# Antibody Fv designs against a bacterial epimerase/dehydratase

The target was a bacterial protein of the NAD-dependent epimerase/dehydratase family, possibly a single domain of it.

Target sequence: MADIICNRYLVTGGAGFIGSHLCNALLAAGHQVIVLDDLSTGCRSNLDSRVTFYHGSITNPAIIRQAAASVDGIFHLAAILTVS

Starting Fv: VH: EVKLHQSGAELVNPGASVKISCKAPGYSITDGNMEWVKQRPGHGLEWIGEIMPLFDYPNYNEKFKDKATFTADTSSNTAYMQLSSLTSDDSAVYYCAKQLYAYWGQGTTVTVSS VL: DIELTQSPSSMYASLGERVTITCKASQDIGKYLNWFQQKPGKSPKTLIYHATKLEDGVPSRFSGSGSGQDYSLIISSLEFEDMGIYYCLQYKETPQTFGGGTKLELK

The site centred on a target strand carrying Phe53, Tyr54 and His55. Nearby lay Ile34, a helix bearing Ile63, Gln66 and Ser70, and a loop from Asp38 to Ser40 that led towards Arg44. Numbering is sequential along each chain and follows no antibody scheme.

All structures and binding outcomes here were computed, and none was measured experimentally. Each design was made from the best one so far, called the parent.

## Heavy Gly32His and Gln99Asp, light Thr94Asp

With these three changes, predicted binding improved, and the design became the parent. Heavy Gly32 had made a backbone hydrogen bond with target Phe53. The histidine packed against that residue instead, while heavy Asp31 took over the bond. Heavy Gln99 had only grazed target Arg44, whereas aspartate packed against it and formed a salt bridge and a backbone hydrogen bond. Light position 94 had no stable contact either way. Charge pairing plausibly helped, but no change was tested alone.

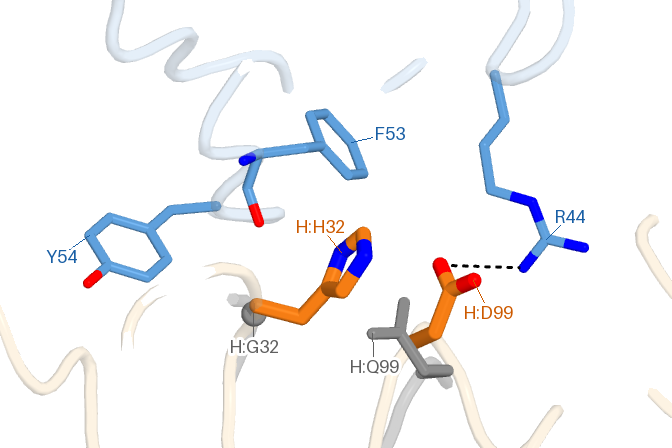
Heavy Gly32His and Gln99Asp, with old side chains gray, new ones orange, and target Arg44, Phe53 and Tyr54 blue. Only one of the repeated predictions is pictured each time, with dashes for its possible hydrogen bonds; the text counts only contacts that most of the models share.

## Heavy Met52Phe and Leu54Tyr

This design was predicted to fall far short of the parent. Heavy Phe52 kept methionine's partners, target Tyr54 and Ile63, and the new tyrosine reached target Arg8 and Gln32. However, the Fv shifted, and heavy Thr30 and Pro53 lost their contacts with target Tyr54. Two added rings may have crowded the loop.

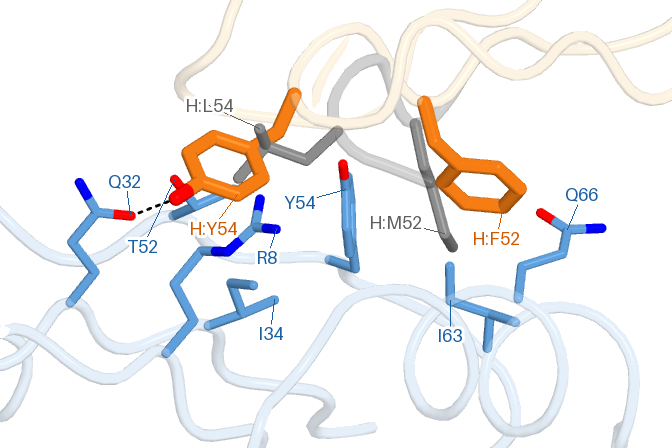
Heavy Met52Phe and Leu54Tyr with target Arg8, Gln32, Tyr54 and Ile63.

## Heavy His32Trp and Phe55Tyr, light Tyr91Leu

When the Fv carried these changes, its modelled affinity fell sharply, and no reliable pose emerged. In the parent, heavy His32 lay against target Phe53, light Tyr91 against target His55, and heavy Phe55 among target Ile34, Tyr54 and Ala67. A hydroxyl might be costly in that largely nonpolar patch, but the other changes could equally have been responsible.

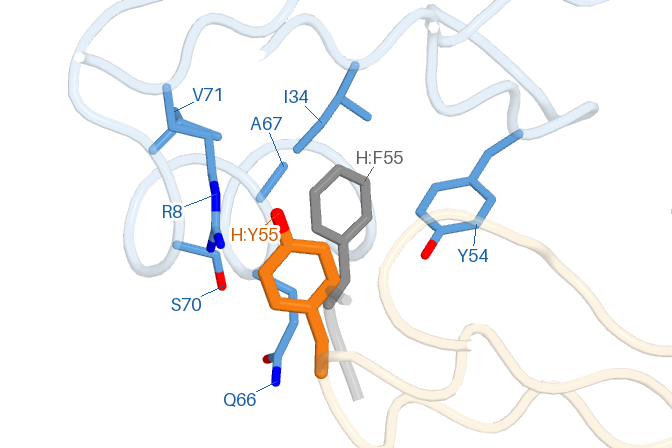
Heavy Phe55Tyr laid onto the parent's pose, near target Ile34, Tyr54 and Ala67.

## Heavy Phe55Ser, light Tyr91Gln

Introducing this pair greatly weakened predicted binding and left the Fv's placement uncertain. Both changes removed rings, one from the patch around target Ile34 and one from beside target His55. Smaller polar side chains probably could not replace that packing.

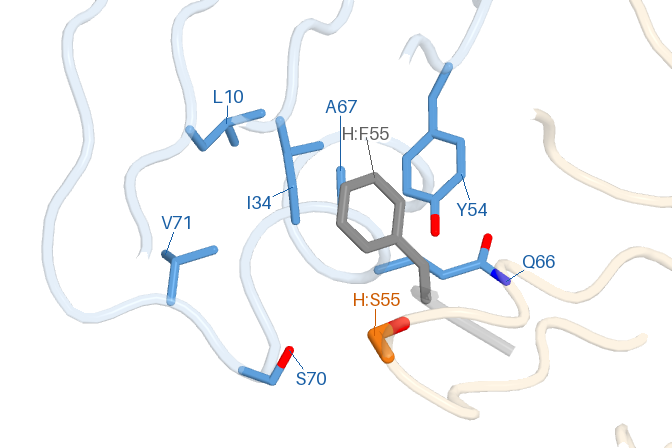
Heavy Phe55Ser with target Leu10, Ile34, Tyr54 and Ala67.

## Heavy Asp31Gly and Leu100Glu

This variant trailed the parent badly in computed binding and had no dependable pose. Heavy Asp31 had paired its backbone with target Phe53, and heavy Leu100 had rested on target His55. Glycine may have loosened the first loop, while glutamate put a charge where a nonpolar side chain had packed.

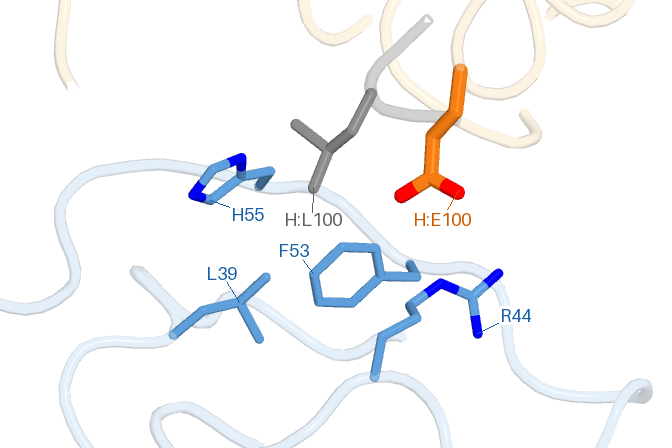
Heavy Leu100Glu with target Leu39, Arg44, Phe53 and His55.

## Heavy Ala102Lys, light Gln96Asn

Predicted affinity rose with these changes, and both were carried forward. Heavy Ala102 had brushed target Arg44, but neither new residue contacted the target consistently. Heavy Leu54 traded target Thr52 for Arg8 and gained a backbone hydrogen bond to target Ser70. Meanwhile, target Arg44 lost a backbone hydrogen bond with heavy Asp99 and a salt bridge with light Glu55. These mixed contacts did not explain the gain.

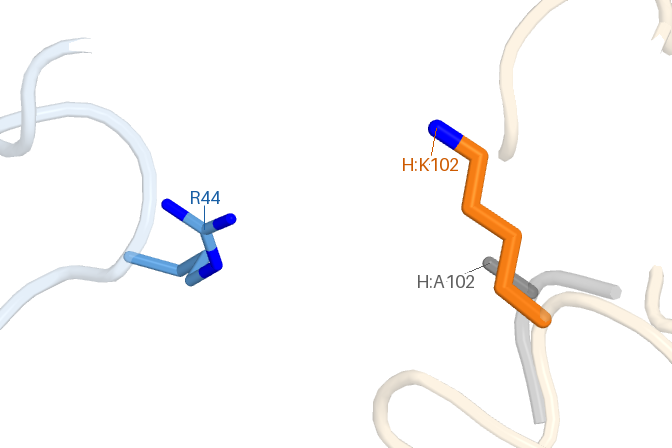
Heavy Ala102Lys with target Arg44.

## Heavy Asn33Leu, Met52Phe and Leu54Ser

Once these changes were introduced, modelled binding became much weaker, with no trustworthy pose. Heavy Asn33 had hydrogen-bonded to the backbone of target His55, which a leucine side chain cannot do. All three original residues had packed around target Tyr54, so that cluster was probably disrupted.

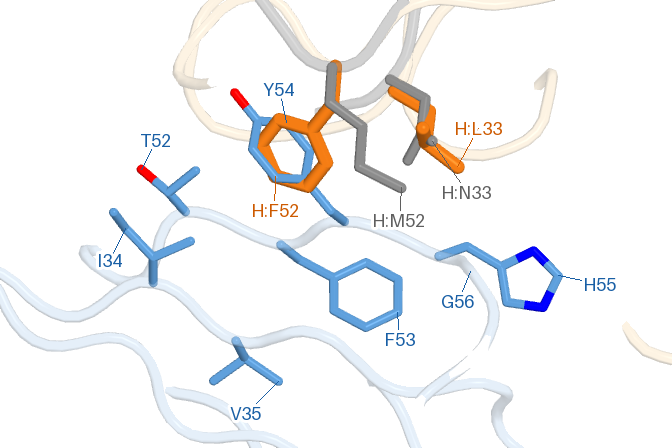
Heavy Asn33Leu and Met52Phe laid onto the parent's pose, beside target Phe53, Tyr54 and His55.

## Heavy Leu54Pro, light Tyr91Ile

This design was expected to bind far worse than the parent and could not be placed reliably. Heavy Leu54 had packed against target Arg8, Ile34 and Tyr54, with backbone hydrogen bonds to target Tyr54 and Ser70. Proline lacks an amide hydrogen and constrains the backbone, so it may have distorted the loop. Light Tyr91 had only skimmed target His55, though its replacement may also have mattered.

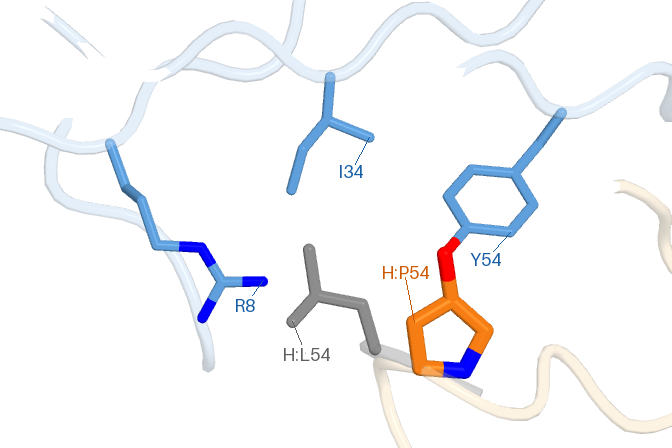
Heavy Leu54Pro with target Arg8, Ile34 and Tyr54.

## Heavy Leu54Phe

With this single change, computed affinity fell. Phenylalanine kept leucine's packing partners and the backbone hydrogen bond to target Tyr54, but at target Ser70 packing replaced a hydrogen bond. Leucine's smaller, branched shape apparently suited this spot better than a ring.

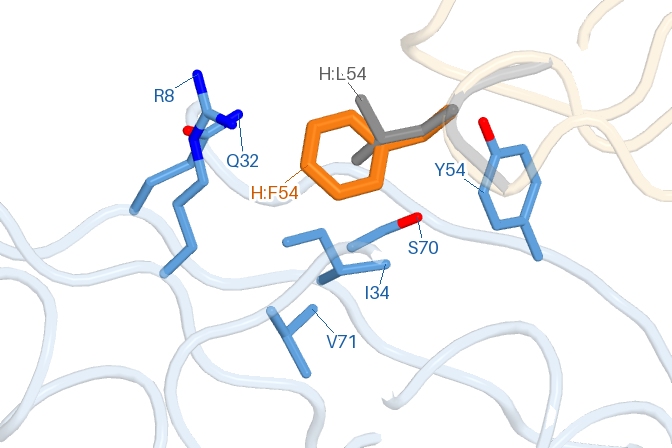
Heavy Leu54Phe with target Arg8, Ile34, Tyr54 and Ser70.

## Heavy Leu100Arg, light Lys53His

These changes weakened predicted binding. Arginine retained leucine's packing on target His55 and added a hydrogen bond, while light position 53 lost a marginal contact with target Cys43. On the helix, heavy Phe55 lost its packing with target Ser70, and heavy Asp56 its backbone hydrogen bond to target Gln66. Those losses may have outweighed the new bond.

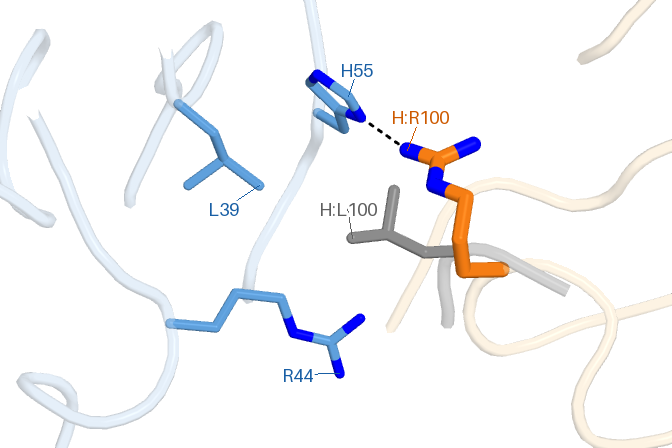
Heavy Leu100Arg with target Leu39, Arg44 and His55.

## Heavy Asp31Lys, Leu54Val and Tyr57Asn

This combination underperformed the parent in modelled binding. Lysine added hydrogen bonds to the backbone of target Ser49 and Val51. However, valine lost leucine's contacts with target Tyr54, and asparagine replaced tyrosine's packing on target Ala62, Ile63 and Gln66 with a backbone hydrogen bond to Gln66. The pose shifted, perhaps because the smaller side chains anchored it less well.

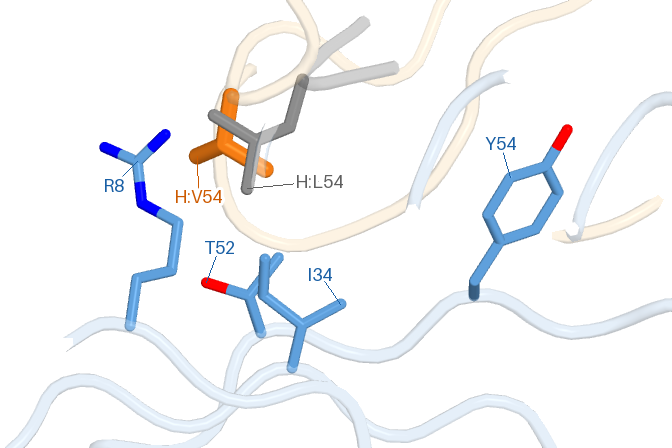
Heavy Leu54Val with target Arg8, Ile34, Thr52 and Tyr54.

## Heavy Asp31Asn and Asn33Asp

When the Fv carried this exchange, its expected affinity dropped. Both positions kept their contacts along target Phe53 to His55, although heavy Asp56 lost its bond to target Gln66. The local contacts offered no clear explanation, but a charge at heavy 33 may have been costly to bury.

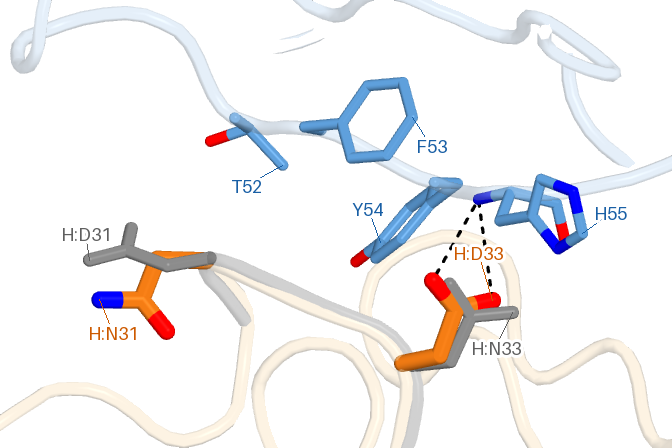
Heavy Asp31Asn and Asn33Asp with target Thr52, Phe53, Tyr54 and His55.

## Light Tyr32Gln

This change improved predicted binding and gave the new parent. Tyrosine had packed on target Leu39 and Ser40 and hydrogen-bonded to the target backbone from Asp38 to Ser40. Glutamine gave up Ser40, kept the other contacts and added a hydrogen bond to target His55. Its flexible amide, both donor and acceptor, seemed well suited to bridging the loop and strand.

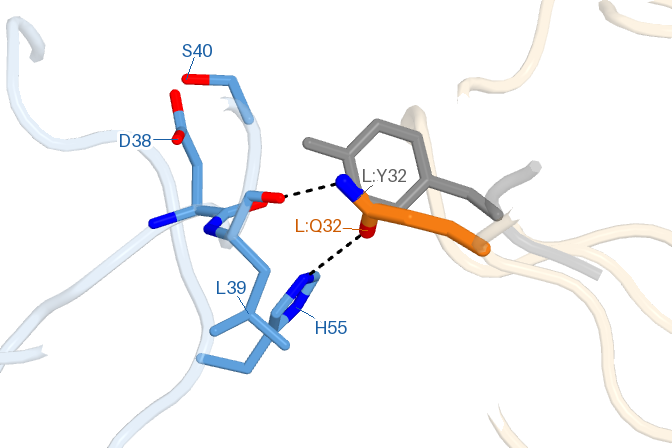
Light Tyr32Gln with target Asp38, Leu39, Ser40 and His55.

## Heavy Met52Tyr, light Lys53Asn and Tyr91Lys

This design lagged far behind the parent in computed binding. Heavy Tyr52 stayed on target Tyr54 and bonded to the backbone of target His55, but lost methionine's contact with target Ile63. Heavy Asp56 also lost its bond to target Gln66. Light Lys91 packed on target His55, which tyrosine had merely grazed, and light position 53 lost a faint contact with target Ser45. A looser hold on the helix may have contributed.

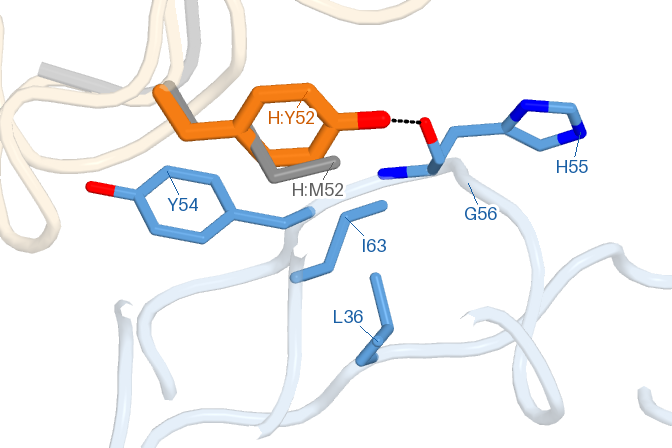
Heavy Met52Tyr with target Tyr54, His55 and Ile63.

## Heavy Thr30Ser, Asn33Val and Asp99Ser

With these changes, predicted affinity dropped steeply, and the pose became uncertain. Heavy Thr30 had made a backbone hydrogen bond to target Tyr54, which serine might preserve. Likelier costs were removing the heavy Asn33 amide that bonded to target His55 and the heavy Asp99 charge that paired with target Arg44.

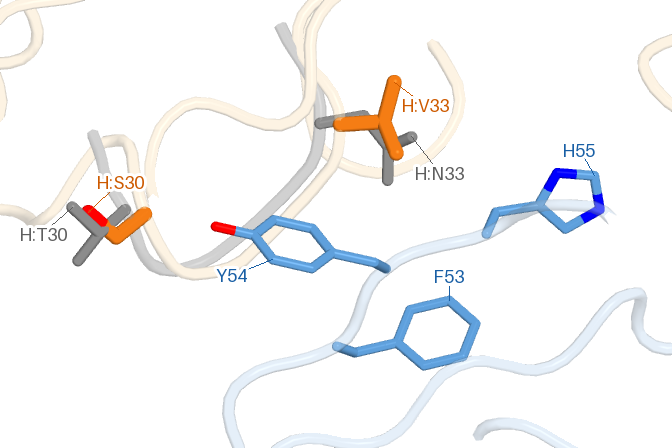
Heavy Thr30Ser and Asn33Val laid onto the parent's pose, beside target Phe53, Tyr54 and His55.

## Heavy Asp31Glu and Asn33Phe, light Tyr91Pro

Introducing this set severely weakened modelled binding and yielded no credible pose. Heavy Asp31 and Asn33 had bonded to the target strand, while light Tyr91 had lightly touched target Leu39 and His55. Phenylalanine could not supply asparagine's side-chain bond, and proline may have bent the light-chain loop.

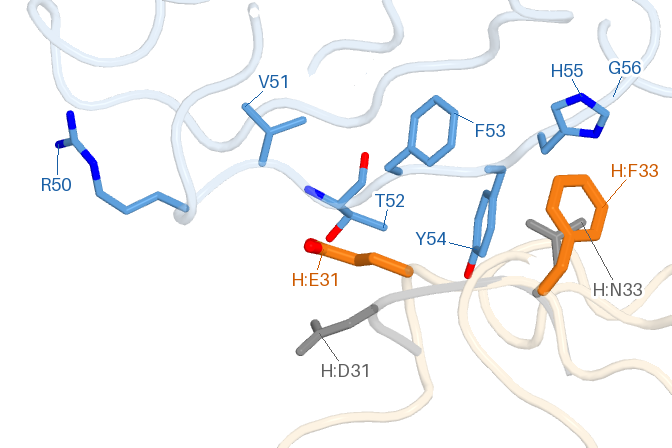
Heavy Asp31Glu and Asn33Phe laid onto the parent's pose, along target Arg50 to Gly56.

## Heavy Glu50Asp and Tyr57Arg

This variant was predicted to bind much less well than the parent. Heavy position 50 lost its slight contact with target His55. Arginine engaged target Gln66 and Ser70 but lacked tyrosine's packing on Ala62 and Ile63. The Fv moved, and heavy Thr30, Pro53 and Leu54 lost contacts with target Tyr54, which new contacts at target Gly56 and Ser57 apparently did not offset.

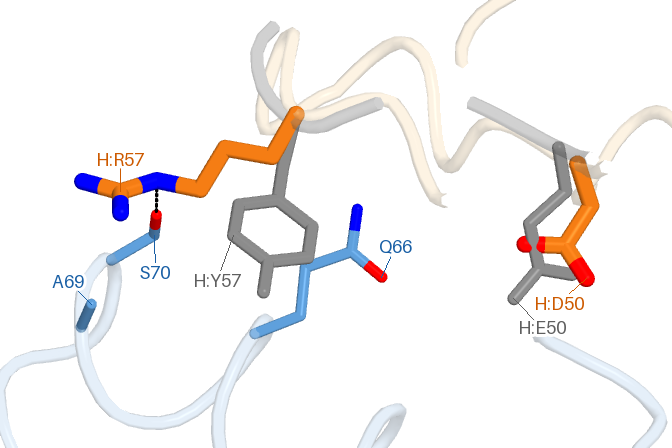
Heavy Glu50Asp and Tyr57Arg, with the parent laid onto the new pose, near target Gln66, Ala69 and Ser70.

## The final design and what the predictions favored

The best design came from the light Tyr32Gln step and was predicted to bind far better than the start, in a confidently modelled pose. It also carried heavy Gly32His, Gln99Asp and Ala102Lys, and light Thr94Asp and Gln96Asn.

Final Fv: VH: EVKLHQSGAELVNPGASVKISCKAPGYSITDHNMEWVKQRPGHGLEWIGEIMPLFDYPNYNEKFKDKATFTADTSSNTAYMQLSSLTSDDSAVYYCAKDLYKYWGQGTTVTVSS VL: DIELTQSPSSMYASLGERVTITCKASQDIGKQLNWFQQKPGKSPKTLIYHATKLEDGVPSRFSGSGSGQDYSLIISSLEFEDMGIYYCLQYKEDPNTFGGGTKLELK

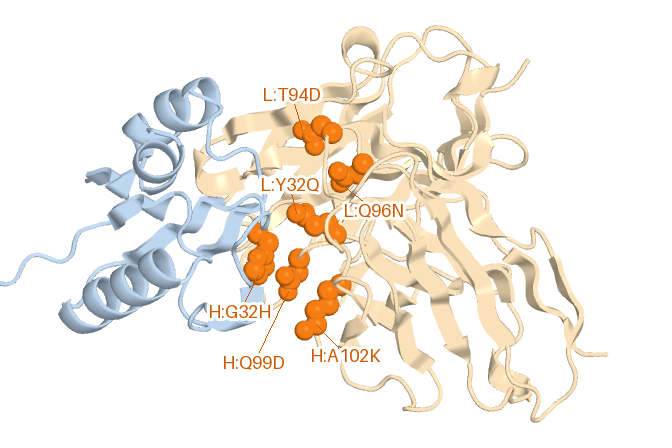
The final complex, with the target pale blue, the Fv pale orange and side chains that differ from the start as orange spheres.

The predictions favored hydrogen bonds from heavy residues 30 to 33 to the target strand, with a neutral amide at heavy 33. Around target Tyr54 and the neighbouring helix, they favored the hydrophobic set of heavy Met52, Pro53, Leu54, Phe55 and Tyr57. An acid at heavy 99 met target Arg44, while leucine at heavy 100 and glutamine at light 32 engaged target His55.

Only the preferences for light Gln32 over tyrosine and heavy Leu54 over phenylalanine were isolated. Less certainly, the combined changes argued against rings at heavy 52, charges at heavy 100, and replacing heavy Asn33, Phe55, Tyr57 or light Tyr91. They also argued against adding polar contacts at the expense of packing on target Tyr54 and the helix.